# Fitting a minibinder to a DUF2442 domain

An arginine stands in a loop of the target, offering a positive tip for salt bridges, a long stem to pack against and a backbone available for hydrogen bonds. It belongs to a DUF2442 domain-containing protein from Hyphomicrobiales, and the sequence shown may be just one domain. The binder is a 67-residue miniprotein. All structures and effects described here come from computation, and none from experiment.

Target sequence: MGAGSSPRVRGELGKTPLARDPDEDRAVAVTPPVSAVAPWRLVAVEAVGETDLKVRFVDGLEGLVHMRDLIWSAKPGVFGALRDPAVFGRVYLERGAVTWPGEIDLAPNAMHDEIARNGYWTLR

Starting binder: SIEGQIEYLKEYLLEELEKVKNNPKLAEKLKKAFEKLVAEIREGKIPPYIAGYKPLKKAIEEIKKQQ

The predicted pose of the binder on its target:
Amino acid sequence: MGAGSSPRVRGELGKTPLARDPDEDRAVAVTPPVSAVAPWRLVAVEAVGETDLKVRFVDGLEGLVHMRDLIWSAKPGVFGALRDPAVFGRVYLERGAVTWPGEIDLAPNAMHDEIARNGYWTLR
Amino acid sequence: SIEGQIEYLKEYLLEELEKVKNNPKLAEKLKKAFEKLVAEIREGKIPPYIAGYKPLKKAIEEIKKQQ
Repeated sequence: MGAGSSPRVRGELGKTPLARDPDEDRAVAVTPPVSAVAPWRLVAVEAVGETDLKVRFVDGLEGLVHMRDLIWSAKPGVFGALRDPAVFGRVYLERGAVTWPGEIDLAPNAMHDEIARNGYWTLR
Repeated sequence: SIEGQIEYLKEYLLEELEKVKNNPKLAEKLKKAFEKLVAEIREGKIPPYIAGYKPLKKAIEEIKKQQ
């Protein structure tokens, strides 16, 4: 817990982005056998700028997710809410996946596949 | 991979099926919603696996409201 609590949970808006599920910090520090968890589950996420993410998976893989083209596309669907940088910055982890308030999430398996192949995932 | 995404969705489905195990008709409706989403993913009907489980969660919640 940085300088205090994790204010995201209190319904507070504009809080410092929470990058992690609390249990997954410990899992990363003491990496369990891969067979115990799916390798595409995330243990860390961090907003970078207004439209990018840096992520780390339980198997140690790390990479970038570039969301600008999806967010600002003609028909972004639920991802249009992320055009507001304050909303984008409220990224967190739920069920091993990148998530935002508003029932918005990203497939961790697709993310892992793309990052393993290319080092990054560019969404459009 | 598509198979990994389907496995991720199945984890959520199994949790929901446990909650409705006393209602076989509702359980079958949830399975059908999952199968429909999986078919759409396999058919590539949009970037097939950008969103995680939230689309399935929304579909299941809508079905439960109709009960």

That arginine is target R95, approached by binder Y8, Y12 and E15 of helix 1 and Y53 of helix 3. Binder Y49 and I50 sit in a loop near target A110 and F79, while binder K54 and K57 face an acidic patch around target E103. Each candidate carries one binder mutation and is compared with the best design so far, initially the starting binder.

## The loop and the flanking helices

What happens when Y49L replaces a loop tyrosine with leucine?

Result: The candidate is less likely to bind, by the model. The tyrosine rests on target A110, whereas leucine meets target F79, W121 and L123 and forms a backbone hydrogen bond with A107. Elsewhere, binder K54 loses its salt bridge to target E103, and binder S1 its bond to target D113. These losses may outweigh the new packing.

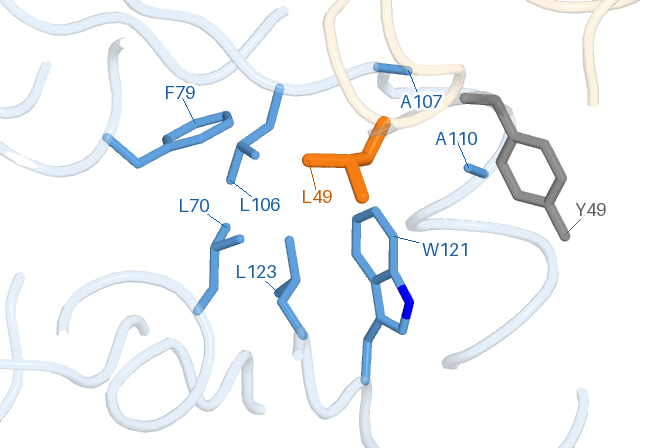
Y49L near target F79, A110, W121 and L123, with the old side chain in gray, the new one in orange and target residues in blue. In every panel, a dashed line is a polar contact in that particular model; the text counts only contacts that most of the models share.

How does E11L, which removes a charge from helix 1, fare?

Result: It is computed to be unfavorable. The glutamate's salt bridge with target R41 gives way to leucine packing on target W40, and binder K54 again parts from target E103. A nonpolar contact seems a poor exchange for these charge pairs.

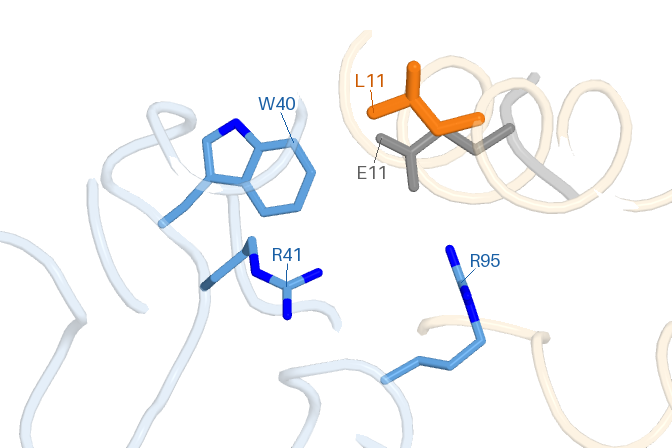
E11L with target W40, R41 and R95.

What does Y53E do at the start of helix 3?

Result: This mutation is expected to hurt. Glutamate gains a salt bridge with target R95 but lacks the tyrosine's hydrogen bond to target E94, and binder Y12 stops packing on R95. The new negative charge may sit uneasily so near the target's acidic residues.

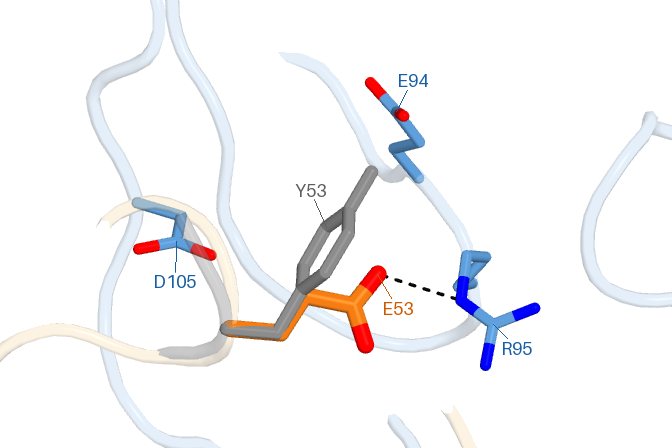
Y53E with target E94, R95 and D105.

What follows from Q5Y, early in helix 1?

Result: By the model, binding becomes far less likely. The glutamine only grazes target N109, and with tyrosine the binder cannot be placed reliably. The ring may be too bulky, but there are no dependable contacts to confirm that.

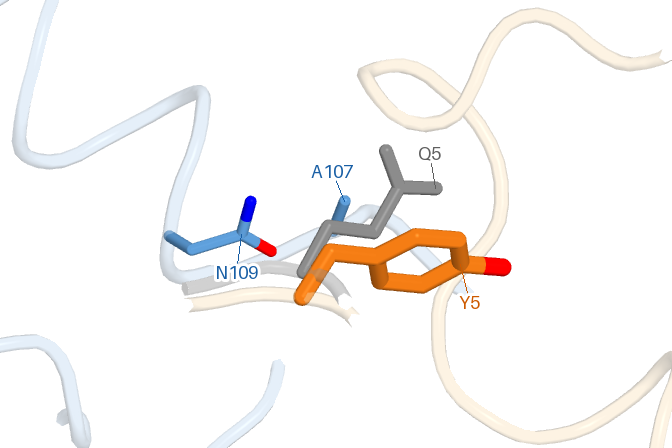
Q5Y with target A107 and N109.

Does I50L, which moves a side-chain branch in the loop, make a difference?

Result: The candidate is more likely to bind, by the model, and becomes the best design so far. Leucine still packs on target F79, though the isoleucine's backbone bond with target A107 is gone. The binder shifts, and its Y49 gains contact with target L106. Branching farther from the backbone may let the loop settle more snugly. The following candidates all carry I50L.

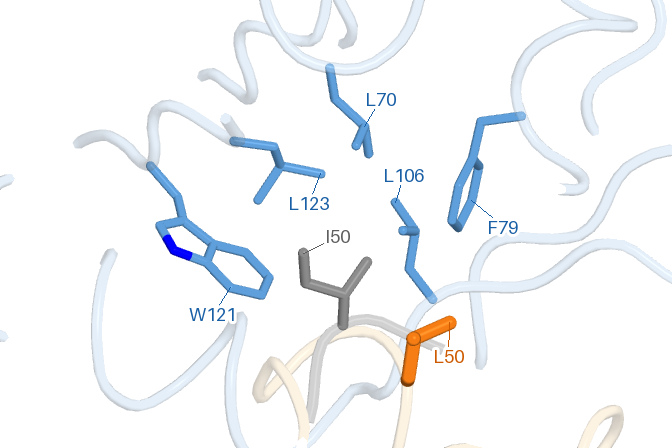
I50L with target L70, F79, L106, W121 and L123.

What is the effect of G52R, just before helix 3?

Result: It is computed to be strongly unfavorable. The glycine lies lightly against target D105 and A107. Arginine bonds to D105 through its backbone, but the binder moves, separating its S1, Q5 and Y49 from target D113, N109 and L106, respectively. The loop may need glycine's small size or flexibility.

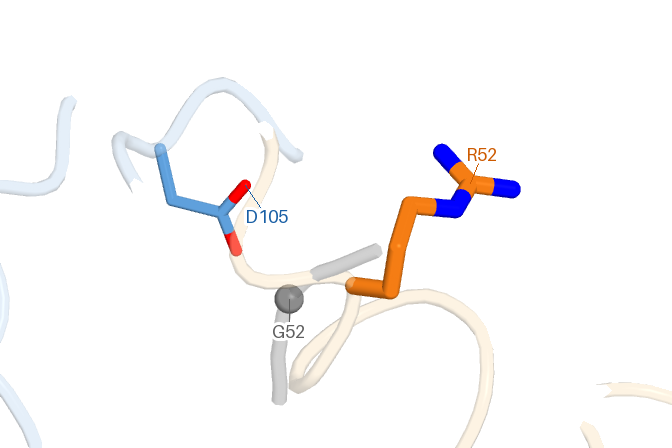
G52R near target D105, with the old binder laid onto the new pose.

## Helix 1 and the acidic patch

How does E11I play out in helix 1?

Result: Expect it to hurt considerably. In the current design, the glutamate only brushes target R95. Isoleucine packs on target W40, but the binder shifts and loses its contacts from S1 to target D113, Q5 to N109 and Y49 to L106. As with leucine, reaching W40 does not appear to compensate.

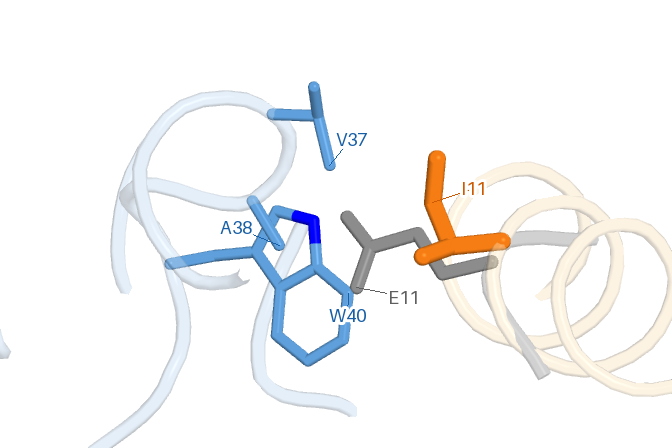
E11I near target V37, A38 and W40, with the old binder laid onto the new pose.

What about Q5L, which swaps an amide for a hydrocarbon of similar size?

Result: The model makes this candidate much less likely to bind. Glutamine now packs on target N109, while leucine scarcely reaches N109 or A107. As the binder moves, its Y49 leaves target L70, F79 and L106. Together with Q5Y, this suggests that a slim, polar side chain suits the position.

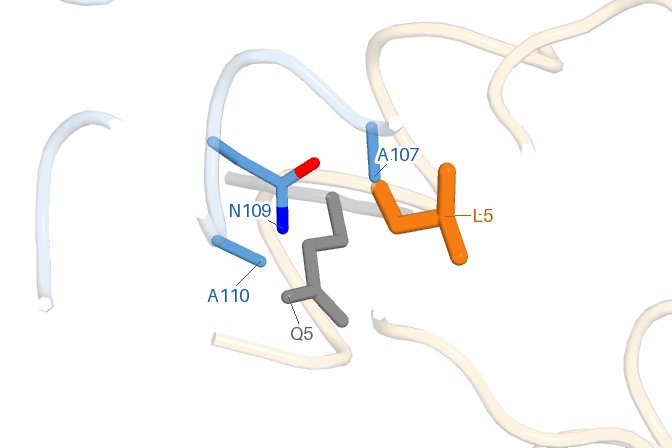
Q5L with target A107, N109 and A110.

In helix 3, how does K54R, which retains the positive charge, compare?

Result: The change is computed to be highly unfavorable. Lysine forms salt bridges with target E94 and E103, packs on D105 and bonds to it through the backbone. Arginine keeps the E94 bridge but merely packs on E103 and loses D105. Binder K58 takes over from K57 in pairing with target E103. Arginine's broad tip probably fits this patch less well.

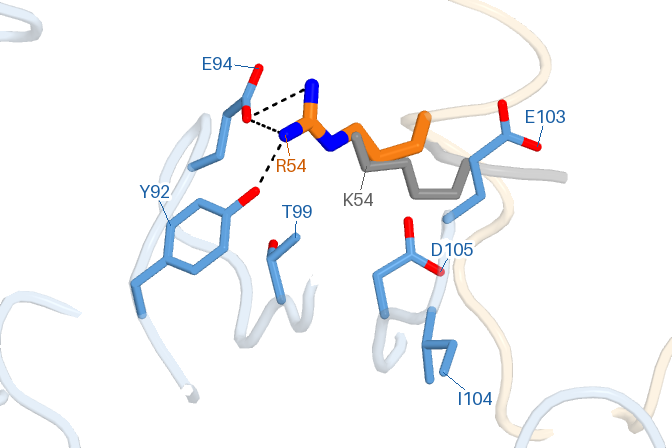
K54R with target E94, E103 and D105.

What comes of removing a helix 1 hydroxyl with Y8F?

Result: A large drop in the likelihood of binding follows, by the model. Both rings pack on target W40 and P108, but only tyrosine can hydrogen-bond from its side chain to the backbone of target R95. The binder shifts, and its K57 loses the salt bridge with target E103. The hydroxyl plausibly holds the helix in register.

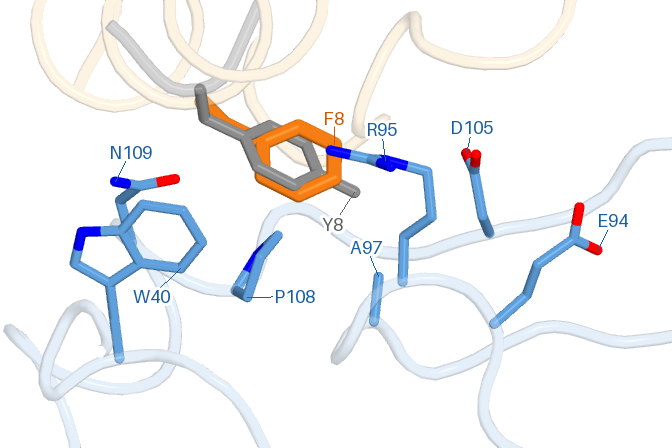
Y8F with target W40, R95 and P108.

## The N-terminus and the helix 1 face

How does the binder respond to S1P at its N-terminus?

Result: Proline is expected to hurt. Serine makes a backbone hydrogen bond to target D113, while proline sits at the fringe of D113 and N109. Its ring constrains the terminal nitrogen, which may spoil the geometry of that bond.

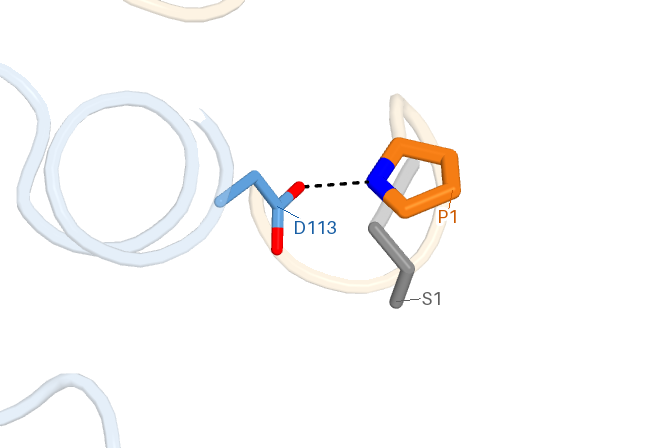
S1P with target D113.

What does Y12F, one turn along from binder Y8, do?

Result: This mutation is computed to be very unfavorable. Either ring packs on target R95, and no other contact changes. The hydroxyl appears to matter, but the contacts do not show why.

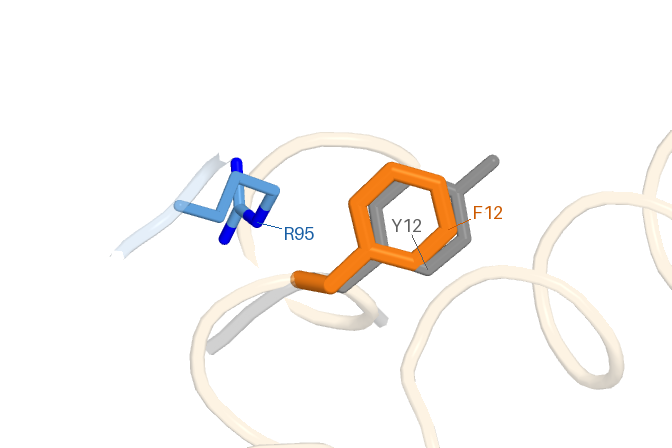
Y12F with target R95.

What if S1Y puts an aromatic ring at the N-terminus?

Result: Binding is far less likely, by the model. Tyrosine packs on target A110 and E114 but gives up the backbone bond to D113. The binder shifts, drawing its Q5 off target N109 and its Y49 off target L106. Both replacements for serine lose the D113 bond, which suggests it is worth keeping.

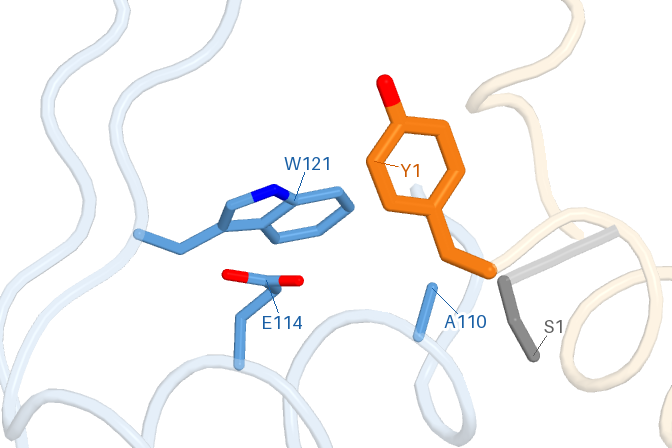
S1Y near target A110, E114 and W121, with the old binder laid onto the new pose.

## The hydrophobic patch and helix 3

How does L50F, which enlarges a loop side chain, turn out?

Result: It is expected to hurt badly. Phenylalanine adds target V78 to the existing contact with F79, yet binder S1, Q5 and Y49 slip from target D113, N109 and L106. Of the three side chains tried here, leucine seems best shaped to touch F79 while leaving its neighbors well seated.

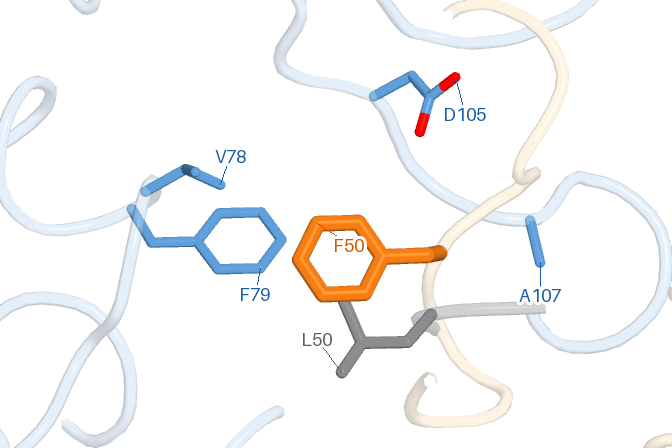
L50F with target V78, F79, D105 and A107.

What happens when Y49T shrinks the adjacent side chain?

Result: The computed effect is severely unfavorable. In this design, the tyrosine packs on target L70, F79, L106 and W121, and its backbone bonds with that of A107. With threonine, no trustworthy binding arrangement emerges. Since leucine also falls short, this hydrophobic patch probably calls for a large ring.

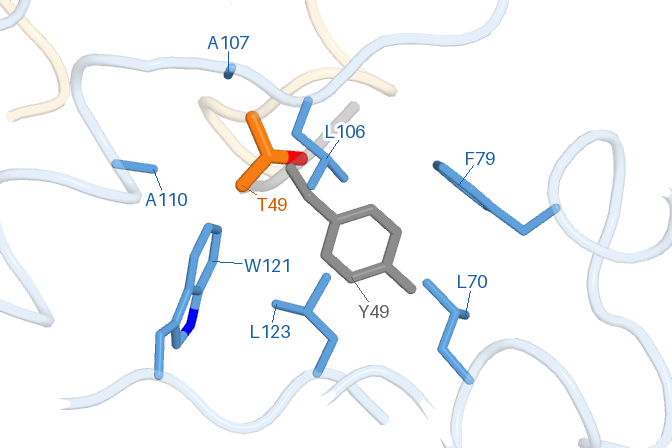
Y49T near target L70, F79, L106 and W121, with the variant laid onto the earlier design's pose.

What does P55I do in helix 3?

Result: The candidate is much less likely to bind, by the model. Proline makes only glancing contact with target D105, and isoleucine packs on target E103. The binder moves, and its S1, Q5 and Y49 again lose target D113, N109 and L106. Proline may serve mainly to shape the start of the helix.

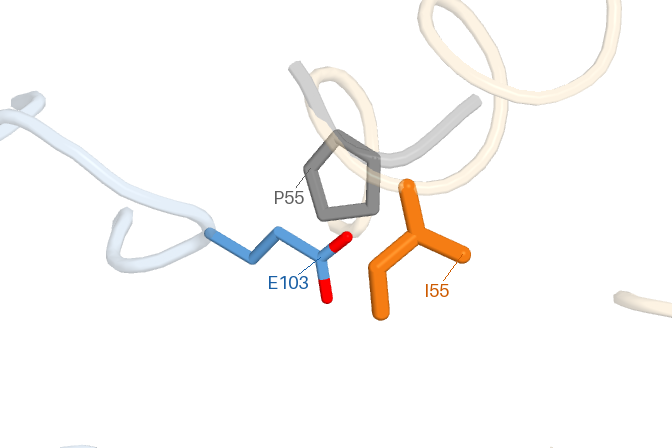
P55I near target E103, with the old binder laid onto the new pose.

## Along helix 1

How does E11T, a small polar replacement, compare?

Result: Threonine is expected to hurt substantially. Like the glutamate, it hardly contacts target R95, and binder S1 loses its bond to target D113. The local contacts explain little. All three replacements at this position remove a negative charge, so attraction to the target's nearby arginines may be involved.

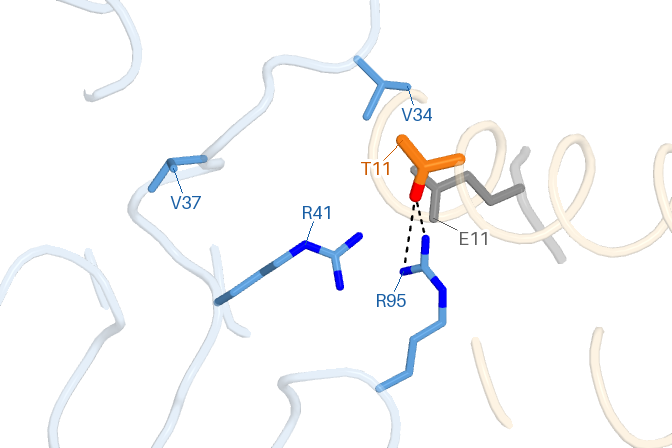
E11T with target V34, V37, R41 and R95.

What is the effect of shortening an acidic side chain with E7D?

Result: It is computed to be unfavorable. Neither residue touches the target consistently, so the contacts offer no explanation. Aspartate's weaker tendency to form helices is one possible cause.

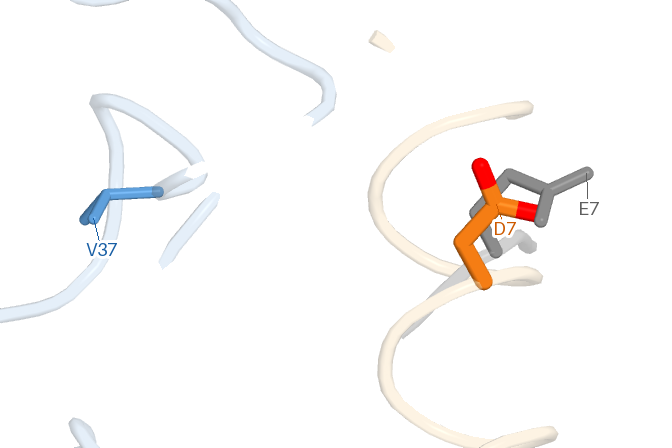
E7D near target V37.

What follows when E15W exchanges a helix 1 glutamate for tryptophan?

Result: The mutation is expected to help greatly, and this candidate becomes the best design so far. The glutamate's salt bridge with target R95 is replaced by packing on target P32 and P33, whose rings suit a flat aromatic face. As the binder shifts, its Y12 moves from target R95 to P32, its Y8 gains a backbone bond to R95, and its E11 forms a salt bridge with R95. The gain likely comes from covering new surface while the arginine still has an acidic partner.

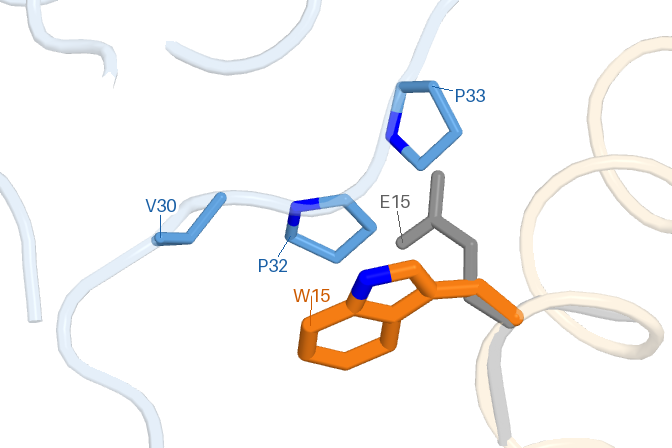
E15W near target V30, P32 and P33, with the old binder laid onto the new pose.

## The assembled interface

The best design overall carries E15W/I50L. By the model, it is far more likely to bind than the starting binder, and its interface is predicted with confidence.

Final binder: SIEGQIEYLKEYLLWELEKVKNNPKLAEKLKKAFEKLVAEIREGKIPPYLAGYKPLKKAIEEIKKQQ

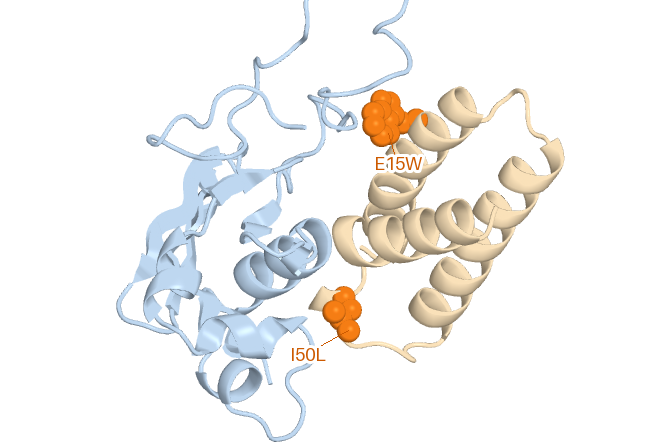
The whole final complex, with the target in pale blue, the binder in pale orange and the side chains that differ from the start as orange spheres.

## What this target wants from a binder

On helix 1, the predictions favor tryptophan at binder position 15 against target P32 and P33, with tyrosine at 12 beside it. They favor tyrosine at 8, packing on target W40 and P108 and bonding to the R95 backbone, and glutamate at 11 to pair with R95. Near the N-terminus, serine at 1 and glutamine at 5 suit target D113 and N109.

In the binder's loop, the predictions favor tyrosine at 49 on the hydrophobic patch of target L70, F79, L106, W121 and L123, leucine at 50 against target F79, and glycine at 52. In helix 3, they favor tyrosine at 53 by target P32 and R95, lysine at 54 between target E94 and E103, and proline at 55. Binder K57 also pairs with target E103, while binder E61 lies near that same negative charge, a possible repulsion that remains untested.

The predictions argue against extra bulk at binder positions 1, 5, 50 and 52, a smaller side chain at 49, and loss of the charge at 11. Even conservative changes, such as removing the hydroxyl at 8 or 12 or using arginine at 54, are computed to be costly. A new contact is best judged by what happens to the rest of the interface.